Target, an RRM domain-containing protein: MRSSAEVRLLVRNIAKGVSSTEIAELFAPFGCDPERIALPRDRRTRRRKGIAYVIVANGRLAAAAIEALQHAVLAEKTVTVEIADERPPKPPRGRRFSAPR

Starting minibinder: ESLLELLELLLQRVPGGNPDIEEAIMSLMNFMRRMRRRGGSRREIRIFERFLRIILRMIEEERRRRRRQ

Here is the predicted structure of the unmutated complex.
Amino acid sequence: MRSSAEVRLLVRNIAKGVSSTEIAELFAPFGCDPERIALPRDRRTRRRKGIAYVIVANGRLAAAAIEALQHAVLAEKTVTVEIADERPPKPPRGRRFSAPR
Amino acid sequence: ESLLELLELLLQRVPGGNPDIEEAIMSLMNFMRRMRRRGGSRREIRIFERFLRIILRMIEEERRRRRRQ
């Protein structure tokens, strides 16, 4: 049984011009892999969604980052940091008419 | 007064060598070395102070746990 595992964090309210390098610099005290920072885009508009995913080495560092970076100012906006949840896969669907009747 | 000396003292006082607390102190020491080379911005100094306070809390809780054994 391992005593620590990587934790994925979700950063919200990120200004549009912020780079992954700037995110990595914000997380530098807690350590992150800058190549594993994700800045997803909206498929429809091709613009950034204003969120980022960052991976830290363990839960203690994750808790510290959440508390220490809460409402930190980056590019004149205040960010929030939280643990990223994995959504369960969507259940199969596909039939317009599969409901039991 | 050197903050590196404080951090080195904190490493010696981690009860039982808790690896997560030790890793947090090492991360903070690495960050402080970077700030010394470049000068720390106001944001970086604020984050450093908050992280240090969190680490001190972690050490205190670990110390309390061990005294109950």

None of these binders has been made or assayed, and every structure and binding effect below is a computed prediction.

## Trial 1

The swap p.Ser27Thr changes a serine in binder helix 2 that only grazes target Pro29, Phe30 and Leu61. Predicted binding surpasses that of the starting design, so the variant becomes the reference, the design that later swaps build on. Thr27 rests against Phe30 and Leu61, and binder Ile21, Ala24 and Phe51 gain contacts. The added methyl probably fills out this hydrophobic patch.

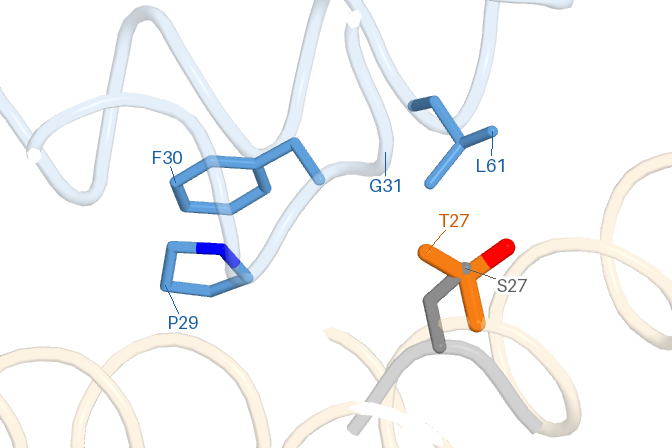
p.Ser27Thr beside target Pro29, Phe30 and Leu61, with the old side chain gray, the new one orange and target residues blue. These views use one predicted model apiece and draw its polar contacts as dashes; the description keeps to bonds found in a majority of the models.

## Trial 2

In p.Glu23Val/p.Arg50Val, the glutamate (helix 2) hydrogen-bonds to target Asn58, and the arginine (helix 3) lies against target Ala68, bonding to its backbone. The pair may render the binder far less potent than the reference. No reliable binding arrangement emerges. Valine is short, nonpolar and poorly suited to helices, so either swap could be responsible.

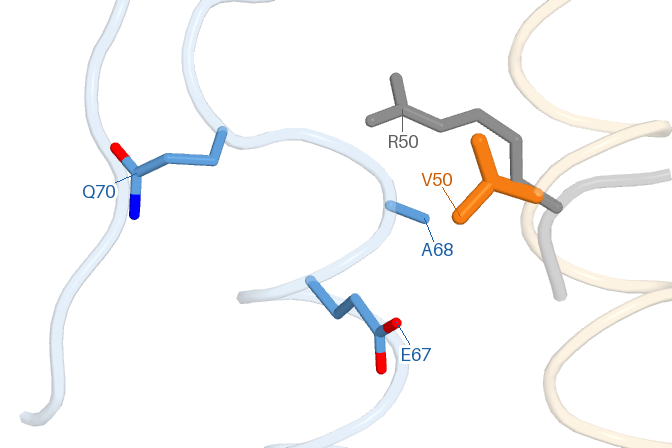
p.Arg50Val near target Glu67, Ala68 and Gln70.

## Trial 3

The swap p.Arg43Trp replaces a helix 3 arginine that contacts target Leu26 and hydrogen-bonds to the Val73 backbone. For this variant, the modelled interface binds much worse than the reference's, and its placement is uncertain. A rigid indole probably cannot reproduce arginine's flexible reach to that strand.

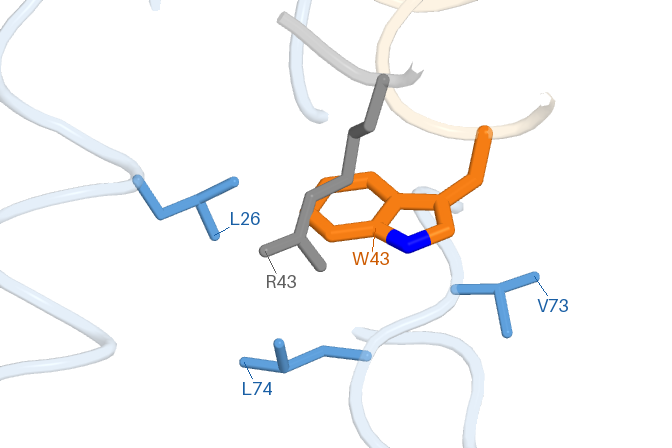
p.Arg43Trp with target Leu26, Val73 and Leu74.

## Trial 4

In p.Ile54Thr, the original helix 3 residue sits against target Ala64, Glu67 and Ala68. Against the reference, predicted binding is far weaker. Thr54 keeps Ala64 and Glu67 but loses Ala68. A smaller, more polar side chain likely covers this alanine-rich helix face poorly.

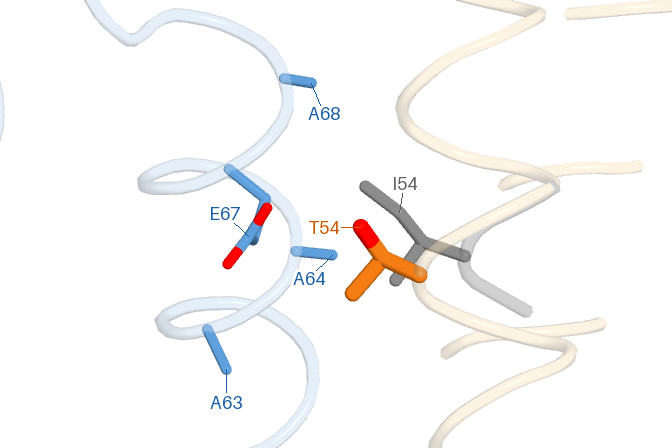
p.Ile54Thr facing target Ala64, Glu67 and Ala68.

## Trial 5

The swaps p.Pro19Ala/p.Arg43Asp/p.Glu62Tyr alter a helix 2 proline with no stable target contact, the arginine that reaches target Leu26 and Val73, and a helix 3 glutamate that brushes target Arg60. Computed binding trails that of the reference by a wide margin, with no dependable placement. Short, negative Asp43 seems ill suited to bonding with the strand backbone, though its effect is not isolated.

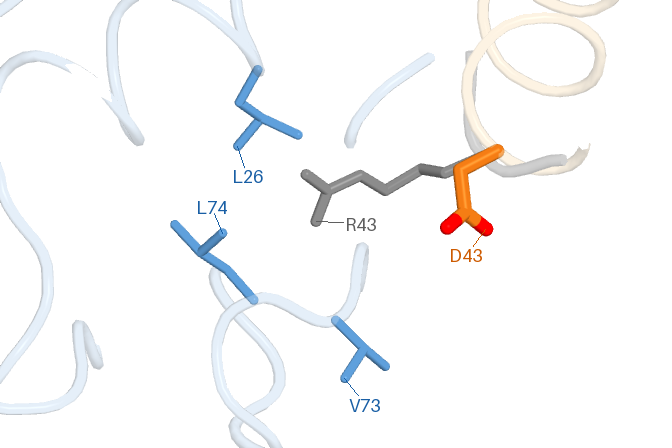
p.Arg43Asp, overlaid on the earlier design's pose, near target Leu26, Val73 and Leu74.

## Trial 6

In p.Pro19Ala/p.Arg38Asp/p.Glu44Gln, two helix 2 residues and one in helix 3 change, none in steady contact with the target. The set is predicted to make the binder more potent, and it becomes the new reference. Ala19 meets target Met1 and Ser3, Gln44 skims target Glu25, and Asp38 stays clear. Binder Asp20 gains a backbone hydrogen bond to target Asn58. Removing proline may free the local backbone, and Gln44 may ease repulsion from Glu25, but the swaps cannot be credited separately.

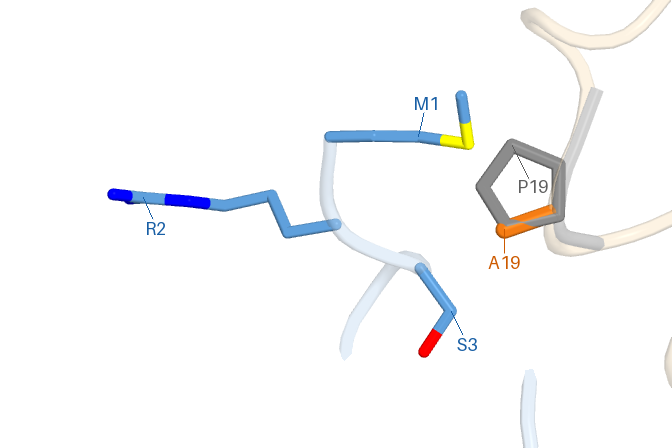
p.Pro19Ala beside target Met1, Arg2 and Ser3.

## Trial 7

The swap p.Phe51Asp replaces a helix 3 ring nestled among target Pro29, Phe30, Leu61 and Ala64. The variant's predicted interface binds far worse than the reference's. The binder shifts position, and Asp51 retains only Pro29. Putting a charge into this hydrophobic patch is probably costly, as is losing the ring.

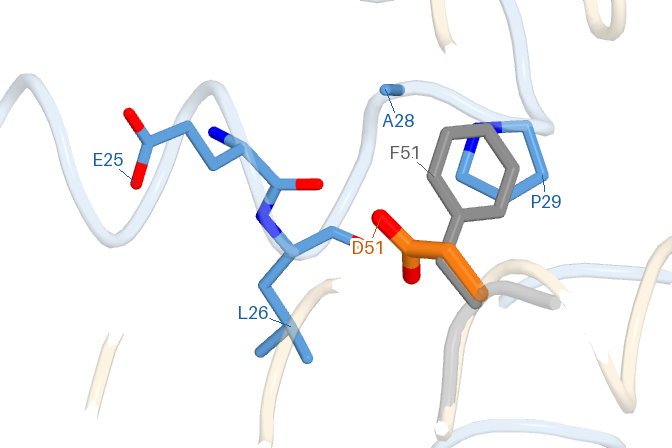
p.Phe51Asp, with the old binder overlaid on the new pose, near target Leu26, Ala28 and Pro29.

## Trial 8

With p.Arg50Lys, the arginine that touches and hydrogen-bonds to target Ala68 changes again. Variant versus reference: about equivalent in predicted binding, and the reference stays. Lys50 still lies against Ala68 without the bond, and binder Ala19 loses target Met1. A long, positive side chain appears sufficient here.

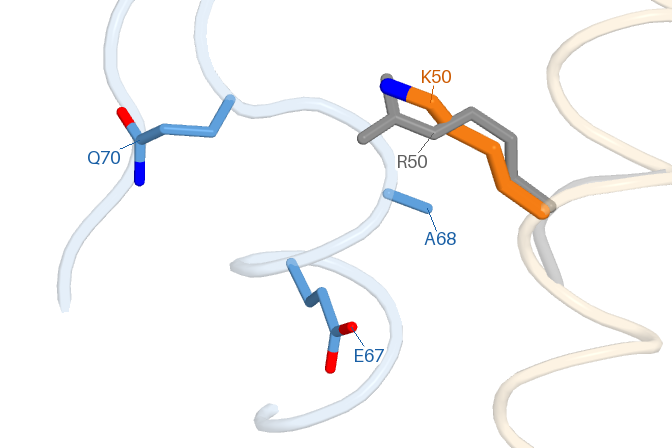
p.Arg50Lys near target Glu67, Ala68 and Gln70.

## Trial 9

The swap p.Asp20Ser alters a helix 2 aspartate that hydrogen-bonds to target Ser4, bonds through its own backbone to Asn58, and touches Asn58 and Arg60. Predicted binding falls far short of the reference's. Ser20 keeps only Arg60, and binder Ala19 loses target Met1. The carboxylate probably helps organize this polar corner, aided by Arg60's nearby positive charge.

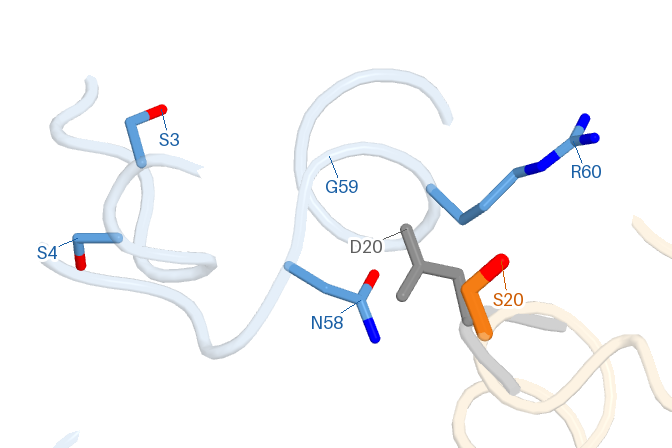
p.Asp20Ser among target Ser4, Asn58 and Arg60.

## Trial 10

In p.Ala24Tyr/p.Phe51Val/p.Ile54Lys, the helix 2 alanine touches target Leu61, the phenylalanine covers the patch around target Phe30, and the isoleucine meets target Ala64, Glu67 and Ala68. Together the swaps may leave the binder much less potent than the reference. The model finds no convincing complex. Crowding at 24, lost bulk at 51 and charge at 54 are all plausible causes.

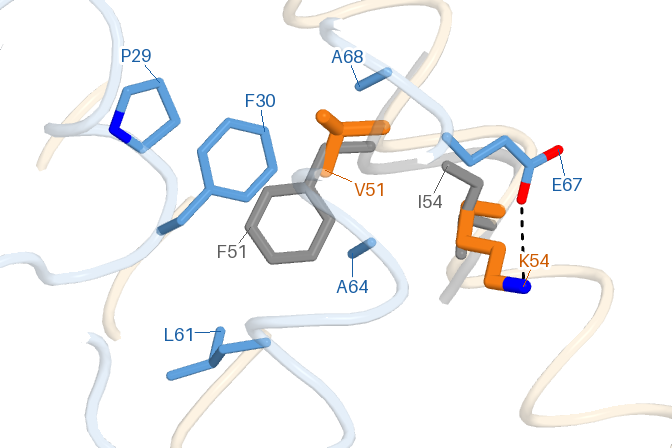
p.Phe51Val/p.Ile54Lys facing target Pro29, Phe30, Leu61, Ala64, Glu67 and Ala68.

## Trial 11

The swap p.Phe31Ala removes a helix 2 ring lying over target Ala28 and Pro29. For this variant, the computed interface binds much worse than the reference's. Ala31 reaches only Pro29. Binder Leu28, Ile47 and Phe48 gain contacts, but Asp20 loses its bonds to target Ser4, and Ala19 loses target Met1. The neighbors apparently cannot replace the ring's broad nonpolar surface.

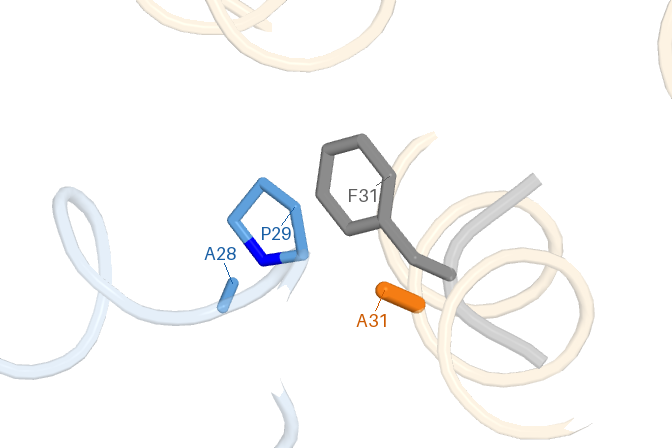
p.Phe31Ala over target Ala28 and Pro29.

## Trial 12

With p.Asp20Asn, an amide replaces the carboxylate beside target Ser4, Asn58 and Arg60. Compared with the reference, modelled binding is far weaker. Asn20 still touches Asn58 and Arg60, but the hydrogen bonds disappear, as does binder Ala19's contact with target Met1. Asparagine nearly matches aspartate in shape, so this result, like serine's, suggests that the charge matters.

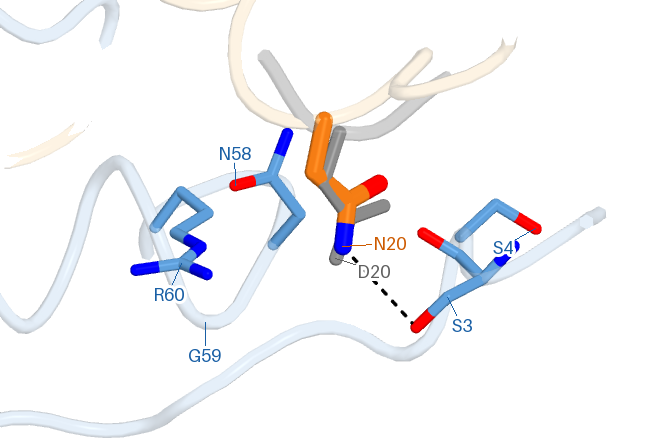
p.Asp20Asn among target Ser4, Asn58 and Arg60.

## Trial 13

The swaps p.Phe31Ser/p.Arg34Lys/p.Phe51Tyr change both rings that meet target Pro29, plus a helix 2 arginine that grazes target Ala28. Predicted binding lags far behind the reference's, and no trustworthy placement results. Ser31 gives up a ring as Ala31 does, and Tyr51 brings a hydroxyl to a nonpolar patch, but individual effects are unresolved.

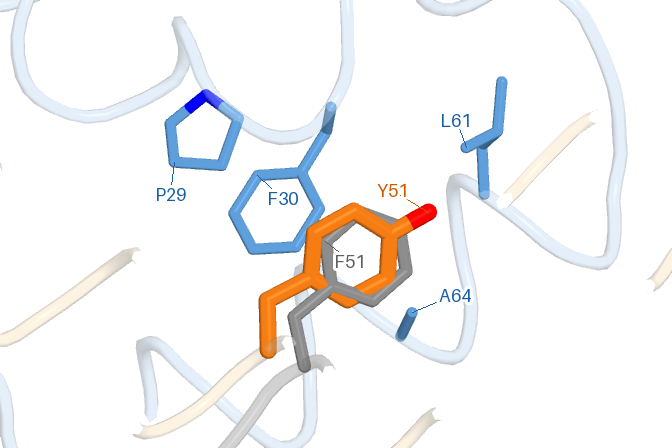
p.Phe51Tyr with target Pro29, Phe30, Leu61 and Ala64.

## Trial 14

In p.Ile47Ala/p.Met58Gln, both in helix 3, the isoleucine contacts target Pro29, Phe30 and Leu69, and the methionine contacts target Arg60 and Ala64. The pair is expected to make the binder far less potent than the reference. Both new residues only skim the target. Binder Arg43 and Gln44 gain contacts, while Ala19 and Asp20 lose some. Reduced hydrophobic packing at either swapped position could explain the drop.

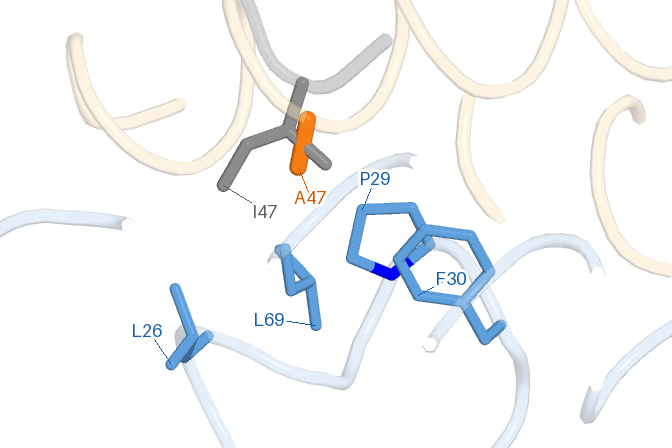
p.Ile47Ala near target Leu26, Pro29, Phe30 and Leu69.

## Trial 15

The swaps p.Leu7Ala/p.Phe48Ala trim residues in helices 1 and 3, neither in lasting contact with the target. For this variant, the predicted interface binds better, making it the new reference. Neither alanine engages the target, and binder Ala19 loses target Met1, so the contacts do not explain the gain.

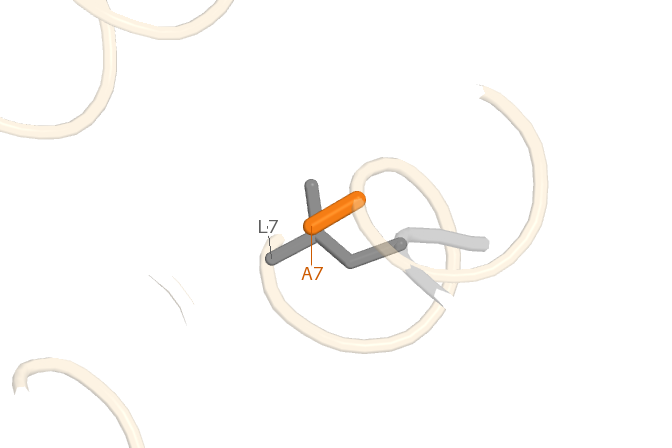
p.Leu7Ala, with no target residue close enough to draw.

## Trial 16

The swap p.Ala24Gly removes the helix 2 methyl that rests on target Leu61. Set against the reference, predicted binding is far weaker. Gly24 hardly reaches Leu61, binder Thr27 loses it, and Asp20's backbone bond to target Asn58 disappears. Glycine likely both opens a gap and loosens the helix.

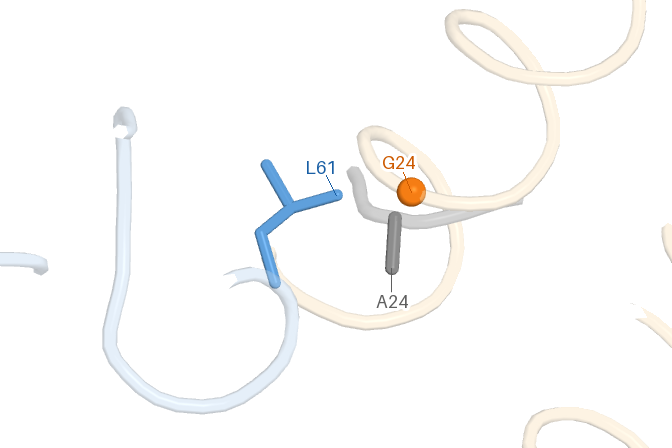
p.Ala24Gly beside target Leu61.

## Final design

The best design overall comes from trial 15 and carries p.Leu7Ala/p.Pro19Ala/p.Ser27Thr/p.Arg38Asp/p.Glu44Gln/p.Phe48Ala. It is predicted to bind far better than the starting design, with a confidently modelled interface.

Final sequence: ESLLELAELLLQRVPGGNADIEEAIMTLMNFMRRMRRDGGSRRQIRIAERFLRIILRMIEEERRRRRRQ

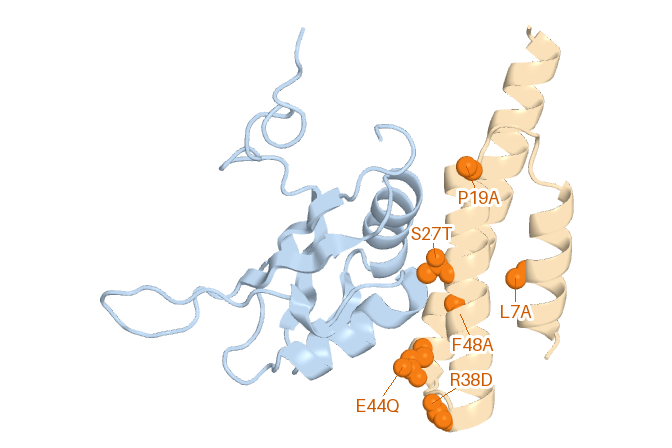
The final complex, with the target pale blue, the binder pale orange and side chains that differ from the start as orange spheres.

The predictions favor close nonpolar packing by binder helices 2 and 3 over target Pro29, Phe30, Leu61, Ala64 and Ala68. That means phenylalanine at binder positions 31 and 51, isoleucine at 54, alanine at 24 and threonine rather than serine at 27. Binder Ile47 and Met58 also look worth keeping, though they are only changed together.

Around that core, the models favor aspartate at binder position 20, near target Asn58 and Arg60, and arginine at 43, reaching the target Val73 backbone. Position 50 accepts arginine or lysine. The final design also keeps binder Glu23 bonded to target Asn58 and binder Arg57 in a salt bridge with target Glu67, neither probed alone.

The predicted hazards are shrinking the core side chains or making them polar or charged, placing glycine at 24, neutralizing Asp20 and putting tryptophan at 43.